A minibinder for a bacterial zinc ribbon domain protein

The target is a zinc ribbon domain-containing protein from Gammaproteobacteria, and the sequence used may be one domain of it: MGSYLGYRCSACGYEEAQMGIGSGRQAGHALVLYHCYLCKSVGSAWKVEGQEPRCSYCYHPDIHILDIETRNIECPKCGEPAKFFPKEGEWE

The binder is a minibinder of 92 residues, which starts as: NKRKEWRIDLNIFLDELDIEMDRLFKELIKSKELERKFREIMQRVRNRVMYYTNYFMRNYPELSSEEFAEIIEKLQKKPAKFFKKMLKVLKN

Predicted structure:
Amino acid sequence: MGSYLGYRCSACGYEEAQMGIGSGRQAGHALVLYHCYLCKSVGSAWKVEGQEPRCSYCYHPDIHILDIETRNIECPKCGEPAKFFPKEGEWE
Amino acid sequence: NKRKEWRIDLNIFLDELDIEMDRLFKELIKSKELERKFREIMQRVRNRVMYYTNYFMRNYPELSSEEFAEIIEKLQKKPAKFFKKMLKVLKN
Repeated sequence: MGSYLGYRCSACGYEEAQMGIGSGRQAGHALVLYHCYLCKSVGSAWKVEGQEPRCSYCYHPDIHILDIETRNIECPKCGEPAKFFPKEGEWE
Repeated sequence: NKRKEWRIDLNIFLDELDIEMDRLFKELIKSKELERKFREIMQRVRNRVMYYTNYFMRNYPELSSEEFAEIIEKLQKKPAKFFKKMLKVLKN
């Protein structure tokens, strides 16, 4: 079972409303958090065994994968501190 | 065969995704707030892709890592092309 996060920067208004994280039903599939340097965004992407995740917006392979516990990162748009927050719902 | 069934479903979802992205592009080019509309559209597309991937996880738990990776690759490439198309509108 996986969960959802949102991301919001109060300084510039950048927002990602919903990102899935965690493991699904199969152990070899997980959603991981990242920030993408090309489109300057945060998001989540599928990590599948033997394959590298890519940006879920622009498909750029050179993304920075965040530790599962990371909740505070500098806003990709303006650089000010911001955080991920829990969202309701689950995914399978 | 289950392999044919999931590929049939995938093709249907890819066609639906194409139709939805065409509709959303028309919304973008008519908008007075391009950047805000762009972010809204990208979130809607990402949510639809997540809905489709959850469908495969729920209905085809036996998929191999390679099969799931193929599904994810195909579902992400179309939105990436769409993203580039929308960026050209924003640059004008």

Structures and outcomes alike are computed, not measured: each change in binding is read from the score a structure prediction model gives the variant's interface.

The first variant carries a single swap in the loop between the binder's second and third helices, aspartate in place of Glu62. By the score it is level with the starting design, which therefore stays as the incumbent, the best design so far. Glu62 makes only slight contact with the target's Gln26, and Asp62 does the same. The two side chains share a negative charge and differ only in length, so little changes at the edge of the interface.

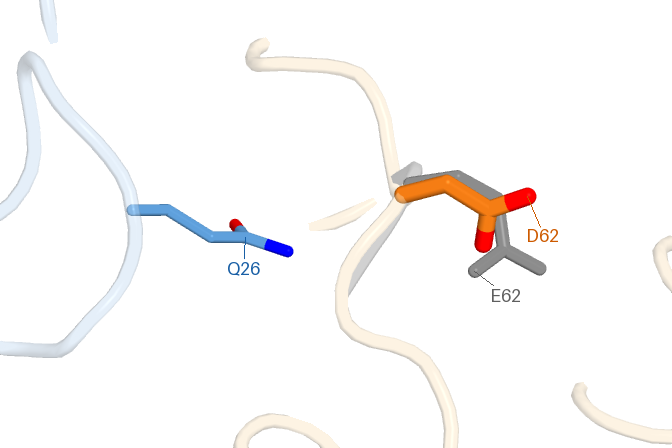
Close-up of aspartate in place of Glu62, with the old side chain in gray, the new one in orange and the target's Gln26 in blue. Only one of the repeated predictions is pictured each time, with dashes for its possible hydrogen bonds; the discussion ignores those that don't recur across predictions.

The next variant makes three swaps on helix 3: leucine in place of Phe68, glutamate in place of Ala69 and valine in place of Ile72. The modelled interface deteriorates, and none of the three is kept. In the incumbent, Phe68 packs against the target's His29, Trp46 and Val48, Ile72 also lies on Trp46, and Ala69 lightly meets Val48 and Gln51. The variant is not placed reliably enough for its new contacts to be read. Smaller side chains at 68 and 72 probably cover Trp46 less fully, but the three swaps cannot be told apart.

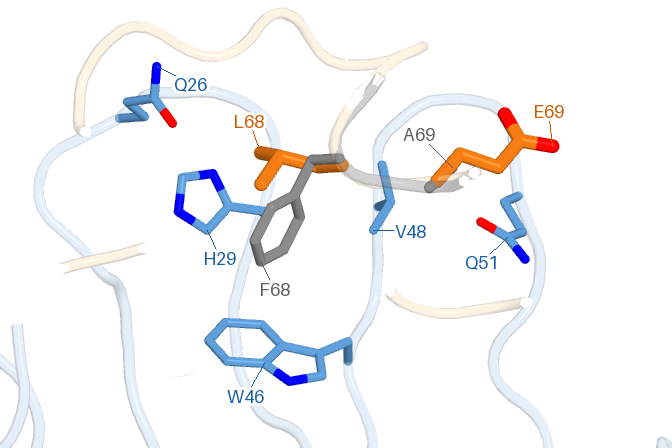
Close-up of leucine in place of Phe68 and glutamate in place of Ala69, with the target's His29, Trp46, Val48 and Gln51.

Another triple variant has tryptophan in place of Arg46 on helix 2, with leucine in place of Ile72 and glutamine in place of Phe83 on helix 3. It is inferior to the incumbent by the score, and the incumbent stands. Arg46 forms a salt bridge with the target's Glu16, hydrogen-bonds to the backbone of Gln18, and both packs on and hydrogen-bonds to Tyr57. Ile72 rests on Trp46, and Phe83 on Cys39 and Cys58. The variant's own contacts are too uncertain to read. Tryptophan has no charge to offer Glu16, which may matter, though the blame could lie with any of the three.

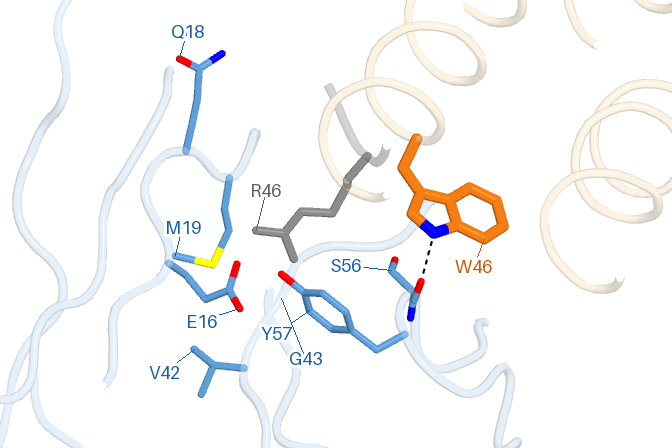
Close-up of tryptophan in place of Arg46, with the target's Glu16, Gln18 and Tyr57.

Position 83 is then changed alone, with asparagine in place of Phe83. The score hardly moves, and the incumbent is retained. Phe83 packs on the target's Cys39 and Cys58, whereas Asn83 only grazes Tyr57 and Cys58; Phe68 also loses its contact with Val48. Since a small polar side chain does about as well as a large aromatic one, the packing of Phe83 seems to add little to the prediction.

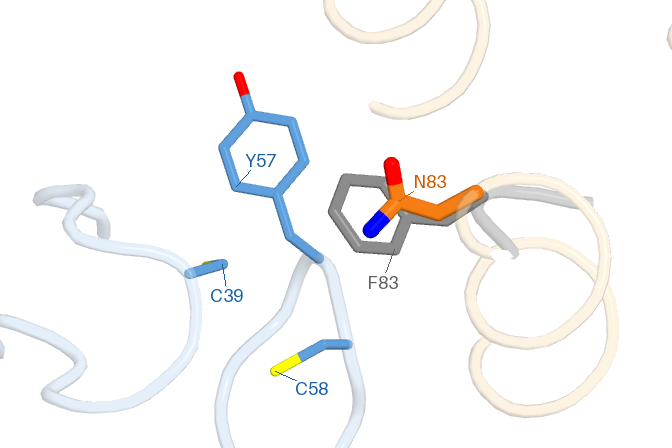
Close-up of asparagine in place of Phe83, with the target's Cys39, Tyr57 and Cys58.

A further variant combines leucine in place of Met57 on helix 2, isoleucine in place of Leu63 in the loop and histidine in place of Phe83 on helix 3. The three together are predicted to stabilize the complex by a wide margin, and all are carried forward in a new incumbent. Met57 had only light contacts, but Leu57 packs on the target's His29, Trp46, Trp91 and Glu92. Ile63 gives up the backbone hydrogen bond that Leu63 made to Gln26, and His83 packs on Tyr57. Elsewhere, Gln43 gains a hydrogen bond to the backbone of Glu15, Arg46 packs on Ser56, and Met50 packs on Trp46. The new nonpolar packing at 57 is the most visible gain, but no variant isolates it.

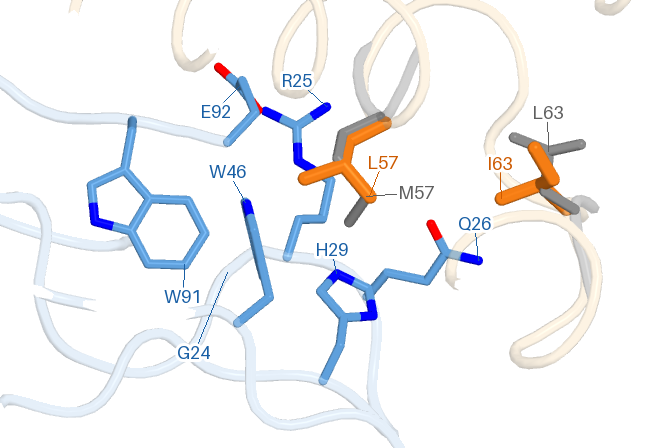
Close-up of leucine in place of Met57 and isoleucine in place of Leu63, with the target's Gln26, His29, Trp46 and Trp91.

Three swaps on helix 2 follow: lysine in place of Arg39, arginine in place of Met42 and asparagine in place of Arg58. This variant is inferior by the score, so the incumbent is unchanged. Arg42 does form a salt bridge with the target's Glu16 and still packs on Tyr57, as Met42 did. Lys39 lightly meets Gly13, where Arg39 had no steady contact, and Asn58 touches Glu92 as slightly as Arg58. Meanwhile, Arg46 loses its packing on and hydrogen bond to Ser56, and Gln43 bonds to the backbone of Gln18 instead of Glu15. A second positive charge at Glu16 may be disturbing Arg46, though the swaps are not separated.

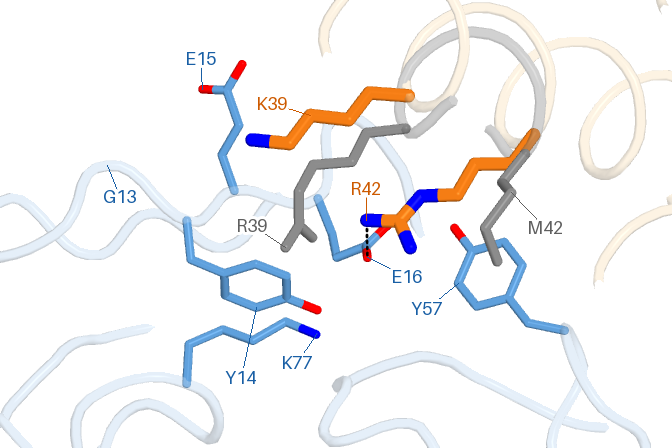
Close-up of arginine in place of Met42 and lysine in place of Arg39, with the target's Gly13, Glu16 and Tyr57.

On helix 3, one variant has arginine in place of Lys77. The modelled interface is essentially unchanged, and Lys77 stays. Lysine packs on the target's Tyr59; arginine keeps the positive charge but settles into no steady contact, and Arg46 loses its hydrogen bond to Ser56. The flat result suggests that the lysine's contact with Tyr59 counts for little.

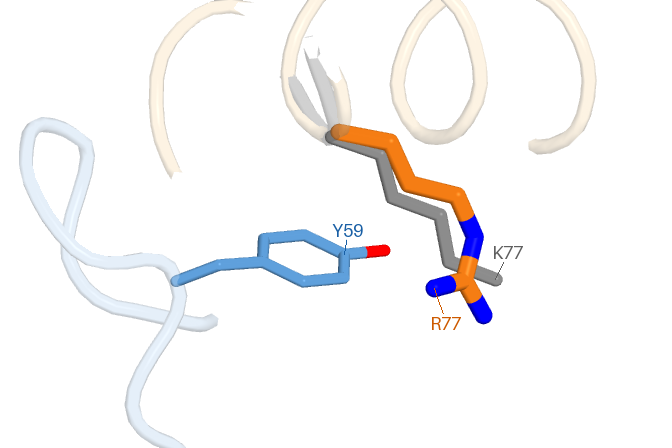
Close-up of arginine in place of Lys77, with the target's Tyr59.

The next variant brings tyrosine in place of Ile63 in the loop, with serine in place of Ala69 and lysine in place of Gln76 on helix 3. It is predicted to destabilize the complex severely, and nothing is carried forward. In the incumbent, Ile63 lightly touches the target's Gln26, Ala69 packs on Gln51, and Gln76 packs on Tyr59. The variant has no dependable placement, so the contacts cannot show which swap does the damage.

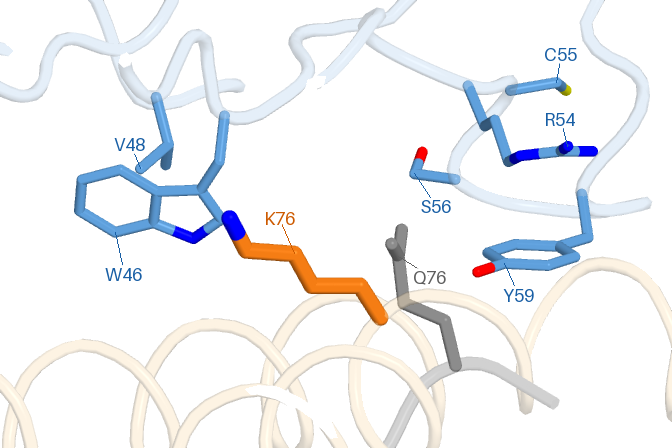
Close-up of lysine in place of Gln76, laid onto the earlier design's pose, with the target's Trp46, Ser56 and Tyr59.

Tryptophan in place of Met42 and arginine in place of Gln43, both on helix 2, are joined by tyrosine in place of Glu73 on helix 3. Here too the modelled interface deteriorates greatly, and the incumbent remains. Met42 packs on the target's Tyr57, Gln43 hydrogen-bonds to the backbone of Glu15, and Glu73 lightly touches Tyr59. All three replacements are bulkier, so crowding is a plausible cause, but the variant's uncertain placement leaves the matter open.

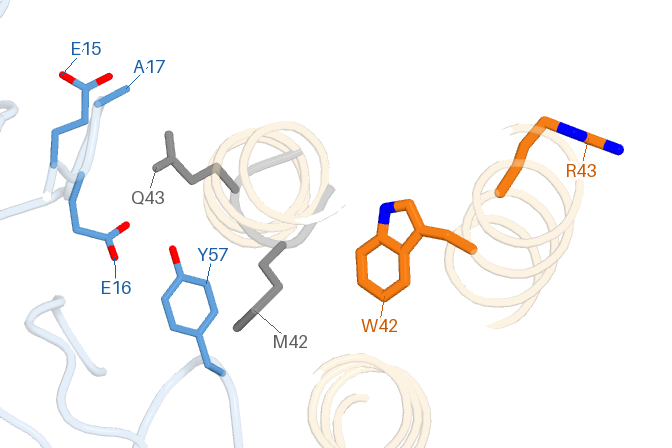
Close-up of arginine in place of Gln43 and tryptophan in place of Met42, laid onto the earlier design's pose, with the target's Glu15, Glu16 and Tyr57.

A single swap on helix 3 puts lysine in place of Ile72. The variant is far inferior by the score, and Ile72 is kept. Isoleucine packs on the target's Trp46; once lysine replaces it, the model no longer settles on a reliable arrangement. A charged side chain is probably a poor substitute for a nonpolar one against this aromatic surface, and here no other swap shares the blame.

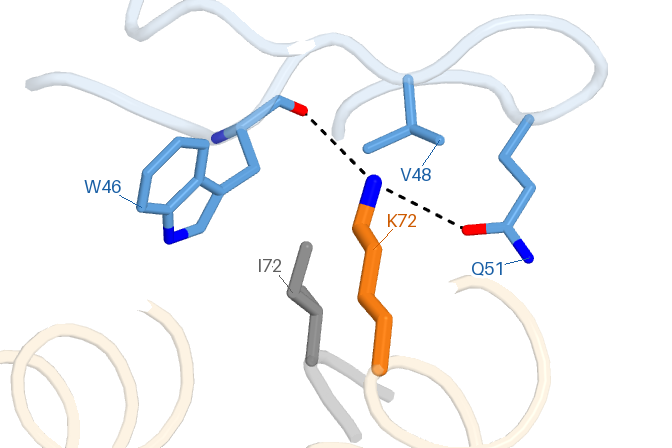
Close-up of lysine in place of Ile72, with the target's Trp46, Val48 and Gln51.

Trp46 is also the neighbor of Thr53 on helix 2, where a variant has glutamine in place of Thr53. The modelled interface improves, and Gln53 joins the incumbent. Threonine only packs on the target's Trp46, while glutamine packs on it and hydrogen-bonds to it as well. Around it, Glu73 now packs on Tyr59 as Lys77 ceases to, and Met50 loses Trp91. The longer, polar side chain probably helps by adding the hydrogen bond without giving up the packing.

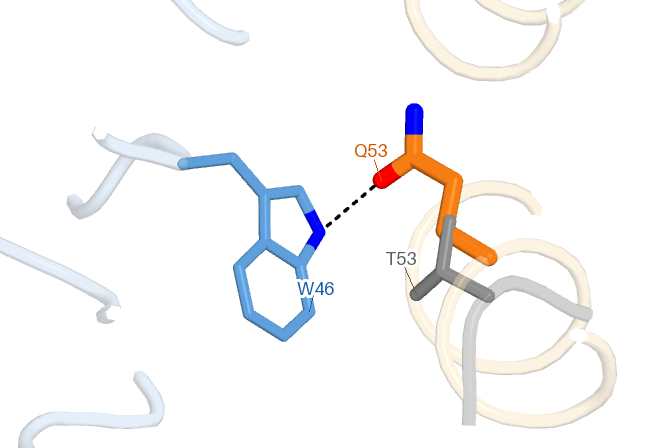
Close-up of glutamine in place of Thr53, with the target's Trp46.

Lysine in place of Arg46, on helix 2, is tried alone. It is neither superior nor inferior by the score, and Arg46 stays. Lys46 keeps the salt bridge with the target's Glu16, the hydrogen bond to the backbone of Gln18 and the packing on Ser56 and Tyr57. It loses the hydrogen bond to Tyr57, while Gln43 gains one to the backbone of Ala17. A positive charge, which both residues supply, appears to be enough here.

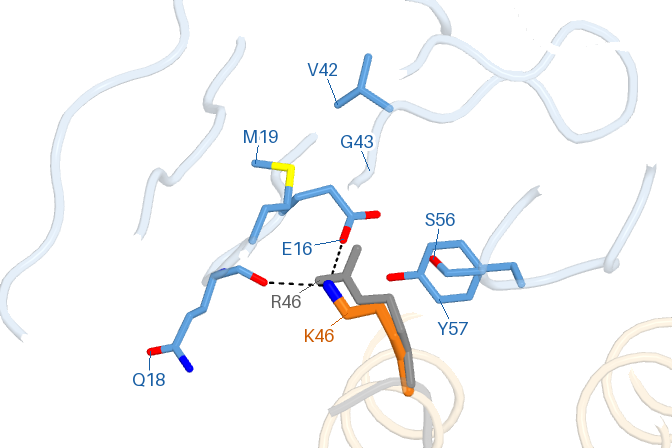
Close-up of lysine in place of Arg46, with the target's Glu16, Gln18, Ser56 and Tyr57.

The same position changes again in a variant with leucine in place of Arg46, lysine in place of Asn47 and aspartate in place of Glu73. The complex is predicted to be strongly destabilized, and the incumbent holds. Leu46 still packs on the target's Ser56 and Tyr57 but has neither the salt bridge with Glu16 nor the hydrogen bonds. Lys47 touches Gln18 as lightly as Asn47 did, and Asp73 trades packing on Tyr59 for a hydrogen bond to it. Farther off, Leu57 loses His29 and Phe68 loses Val48. The missing charge at 46 is a likely contributor, given that lysine was tolerated there, but the other swaps are not excluded.

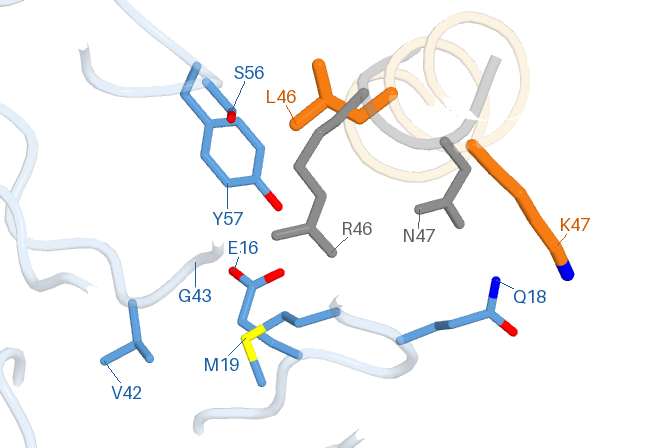
Close-up of leucine in place of Arg46 and lysine in place of Asn47, with the target's Glu16, Gln18, Ser56 and Tyr57.

Back in the loop, a variant has phenylalanine in place of Pro61. It is superior by the score, and Phe61 is carried forward. Its own contacts do not explain why: Pro61 made a backbone hydrogen bond to the target's Gln26, and Phe61 merely brushes that residue. The visible gains lie on helix 2, where Asn54 now packs on Trp46 and Trp91 and Gln43 hydrogen-bonds to the backbone of Ala17.

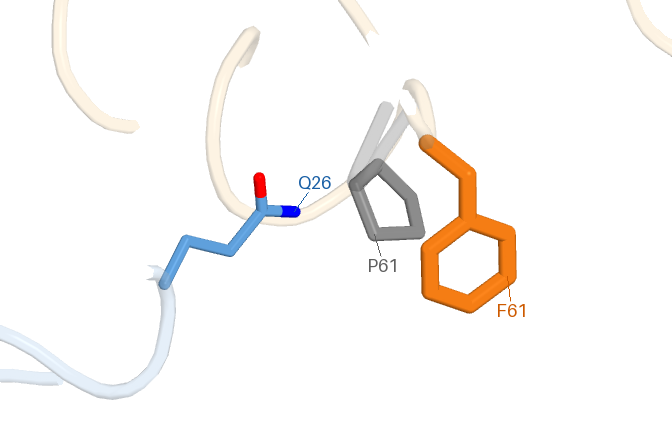
Close-up of phenylalanine in place of Pro61, with the target's Gln26.

Lysine in place of Arg46 returns in company with two swaps on helix 3, alanine in place of Lys78 and glycine in place of Pro79. The modelled interface deteriorates, and the incumbent is kept. Lys46 again holds the salt bridge with the target's Glu16. Residue 78 has no steady contact before or after, and residue 79 only skims Tyr57 in both cases. The losses are elsewhere: Asn54 gives up its packing on Trp46 and its hydrogen bond to the backbone of Glu92, and Glu73 its packing on Tyr59. As lysine at 46 was neutral alone in an earlier background, suspicion shifts to the other two, perhaps because glycine makes the helix more flexible.

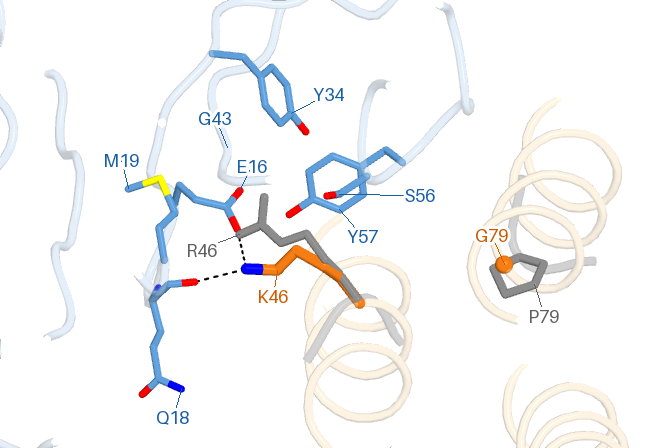
Close-up of lysine in place of Arg46 and glycine in place of Pro79, with the target's Glu16, Gln18, Ser56 and Tyr57.

Asn54 itself is the subject of the next variant, which has methionine in place of Asn54. By the score it is far inferior, and Asn54 remains. Asparagine packs on the target's Trp46 and Trp91 and hydrogen-bonds to the backbone of Glu92. Methionine cannot replace that hydrogen bond with its nonpolar side chain, a likely reason why the model finds no reliable placement.

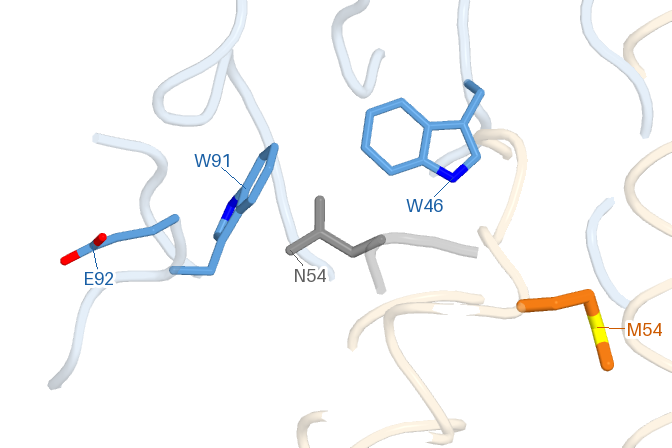
Close-up of methionine in place of Asn54, laid onto the earlier design's pose, with the target's Trp46, Trp91 and Glu92.

On helix 3, a variant has glycine in place of Gln76. The complex is predicted to be greatly destabilized, and Gln76 is retained. Glutamine packs on the target's Tyr59; glycine has no side chain with which to do so, and may also loosen the helix. The variant's placement is too uncertain to show more.

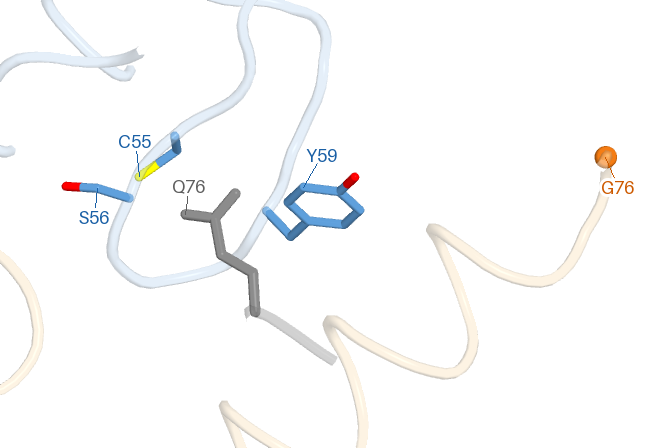
Close-up of glycine in place of Gln76, laid onto the earlier design's pose, with the target's Ser56 and Tyr59.

The best design overall is the incumbent that gained Phe61. It also carries Gln53, Leu57, Ile63 and His83, and its modelled interface is far superior to that of the starting design: NKRKEWRIDLNIFLDELDIEMDRLFKELIKSKELERKFREIMQRVRNRVMYYQNYFLRNYFEISSEEFAEIIEKLQKKPAKFHKKMLKVLKN

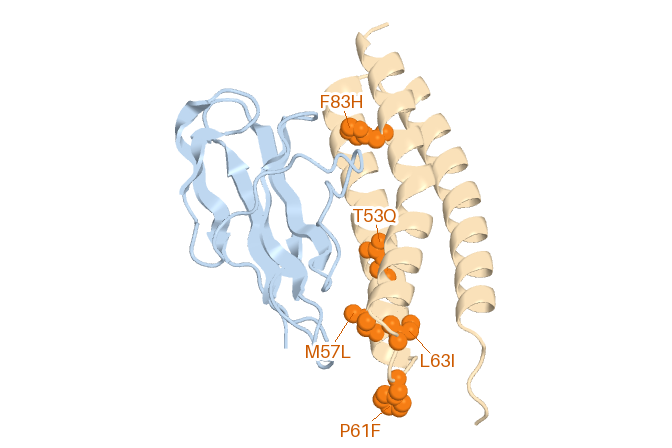
The whole final complex, with the target in pale blue, the binder in pale orange and the side chains that differ from the start as orange spheres.

What the predictions favor for this target is a two-helix face built around its Trp46. Ile72 should stay nonpolar, since lysine alone is heavily penalized; leucine and valine appear only in losing combinations, so their own effect is unknown. Phe68 belongs to the same patch, though its one replacement was never tested alone. Leucine at 57 is favored with less certainty, because it arrived with two other swaps. Polar side chains also have a place beside the tryptophans: glutamine at 53 and asparagine at 54 combine packing with hydrogen bonds, and a purely nonpolar methionine at 54 is to be avoided.

Near the target's Glu16, position 46 calls for a positive charge, with arginine and lysine about equal when compared directly. Uncharged replacements there fare badly, but only in company. Met42 and Gln43 are best left alone on present evidence, as their replacements also failed only in combinations. Along Tyr59, Gln76 should keep its side chain, and glycine should be avoided. Positions 62 and 77 tolerate similar residues, and 83 accepts asparagine in place of phenylalanine. Phenylalanine at 61 is favored, for reasons the contacts leave unclear.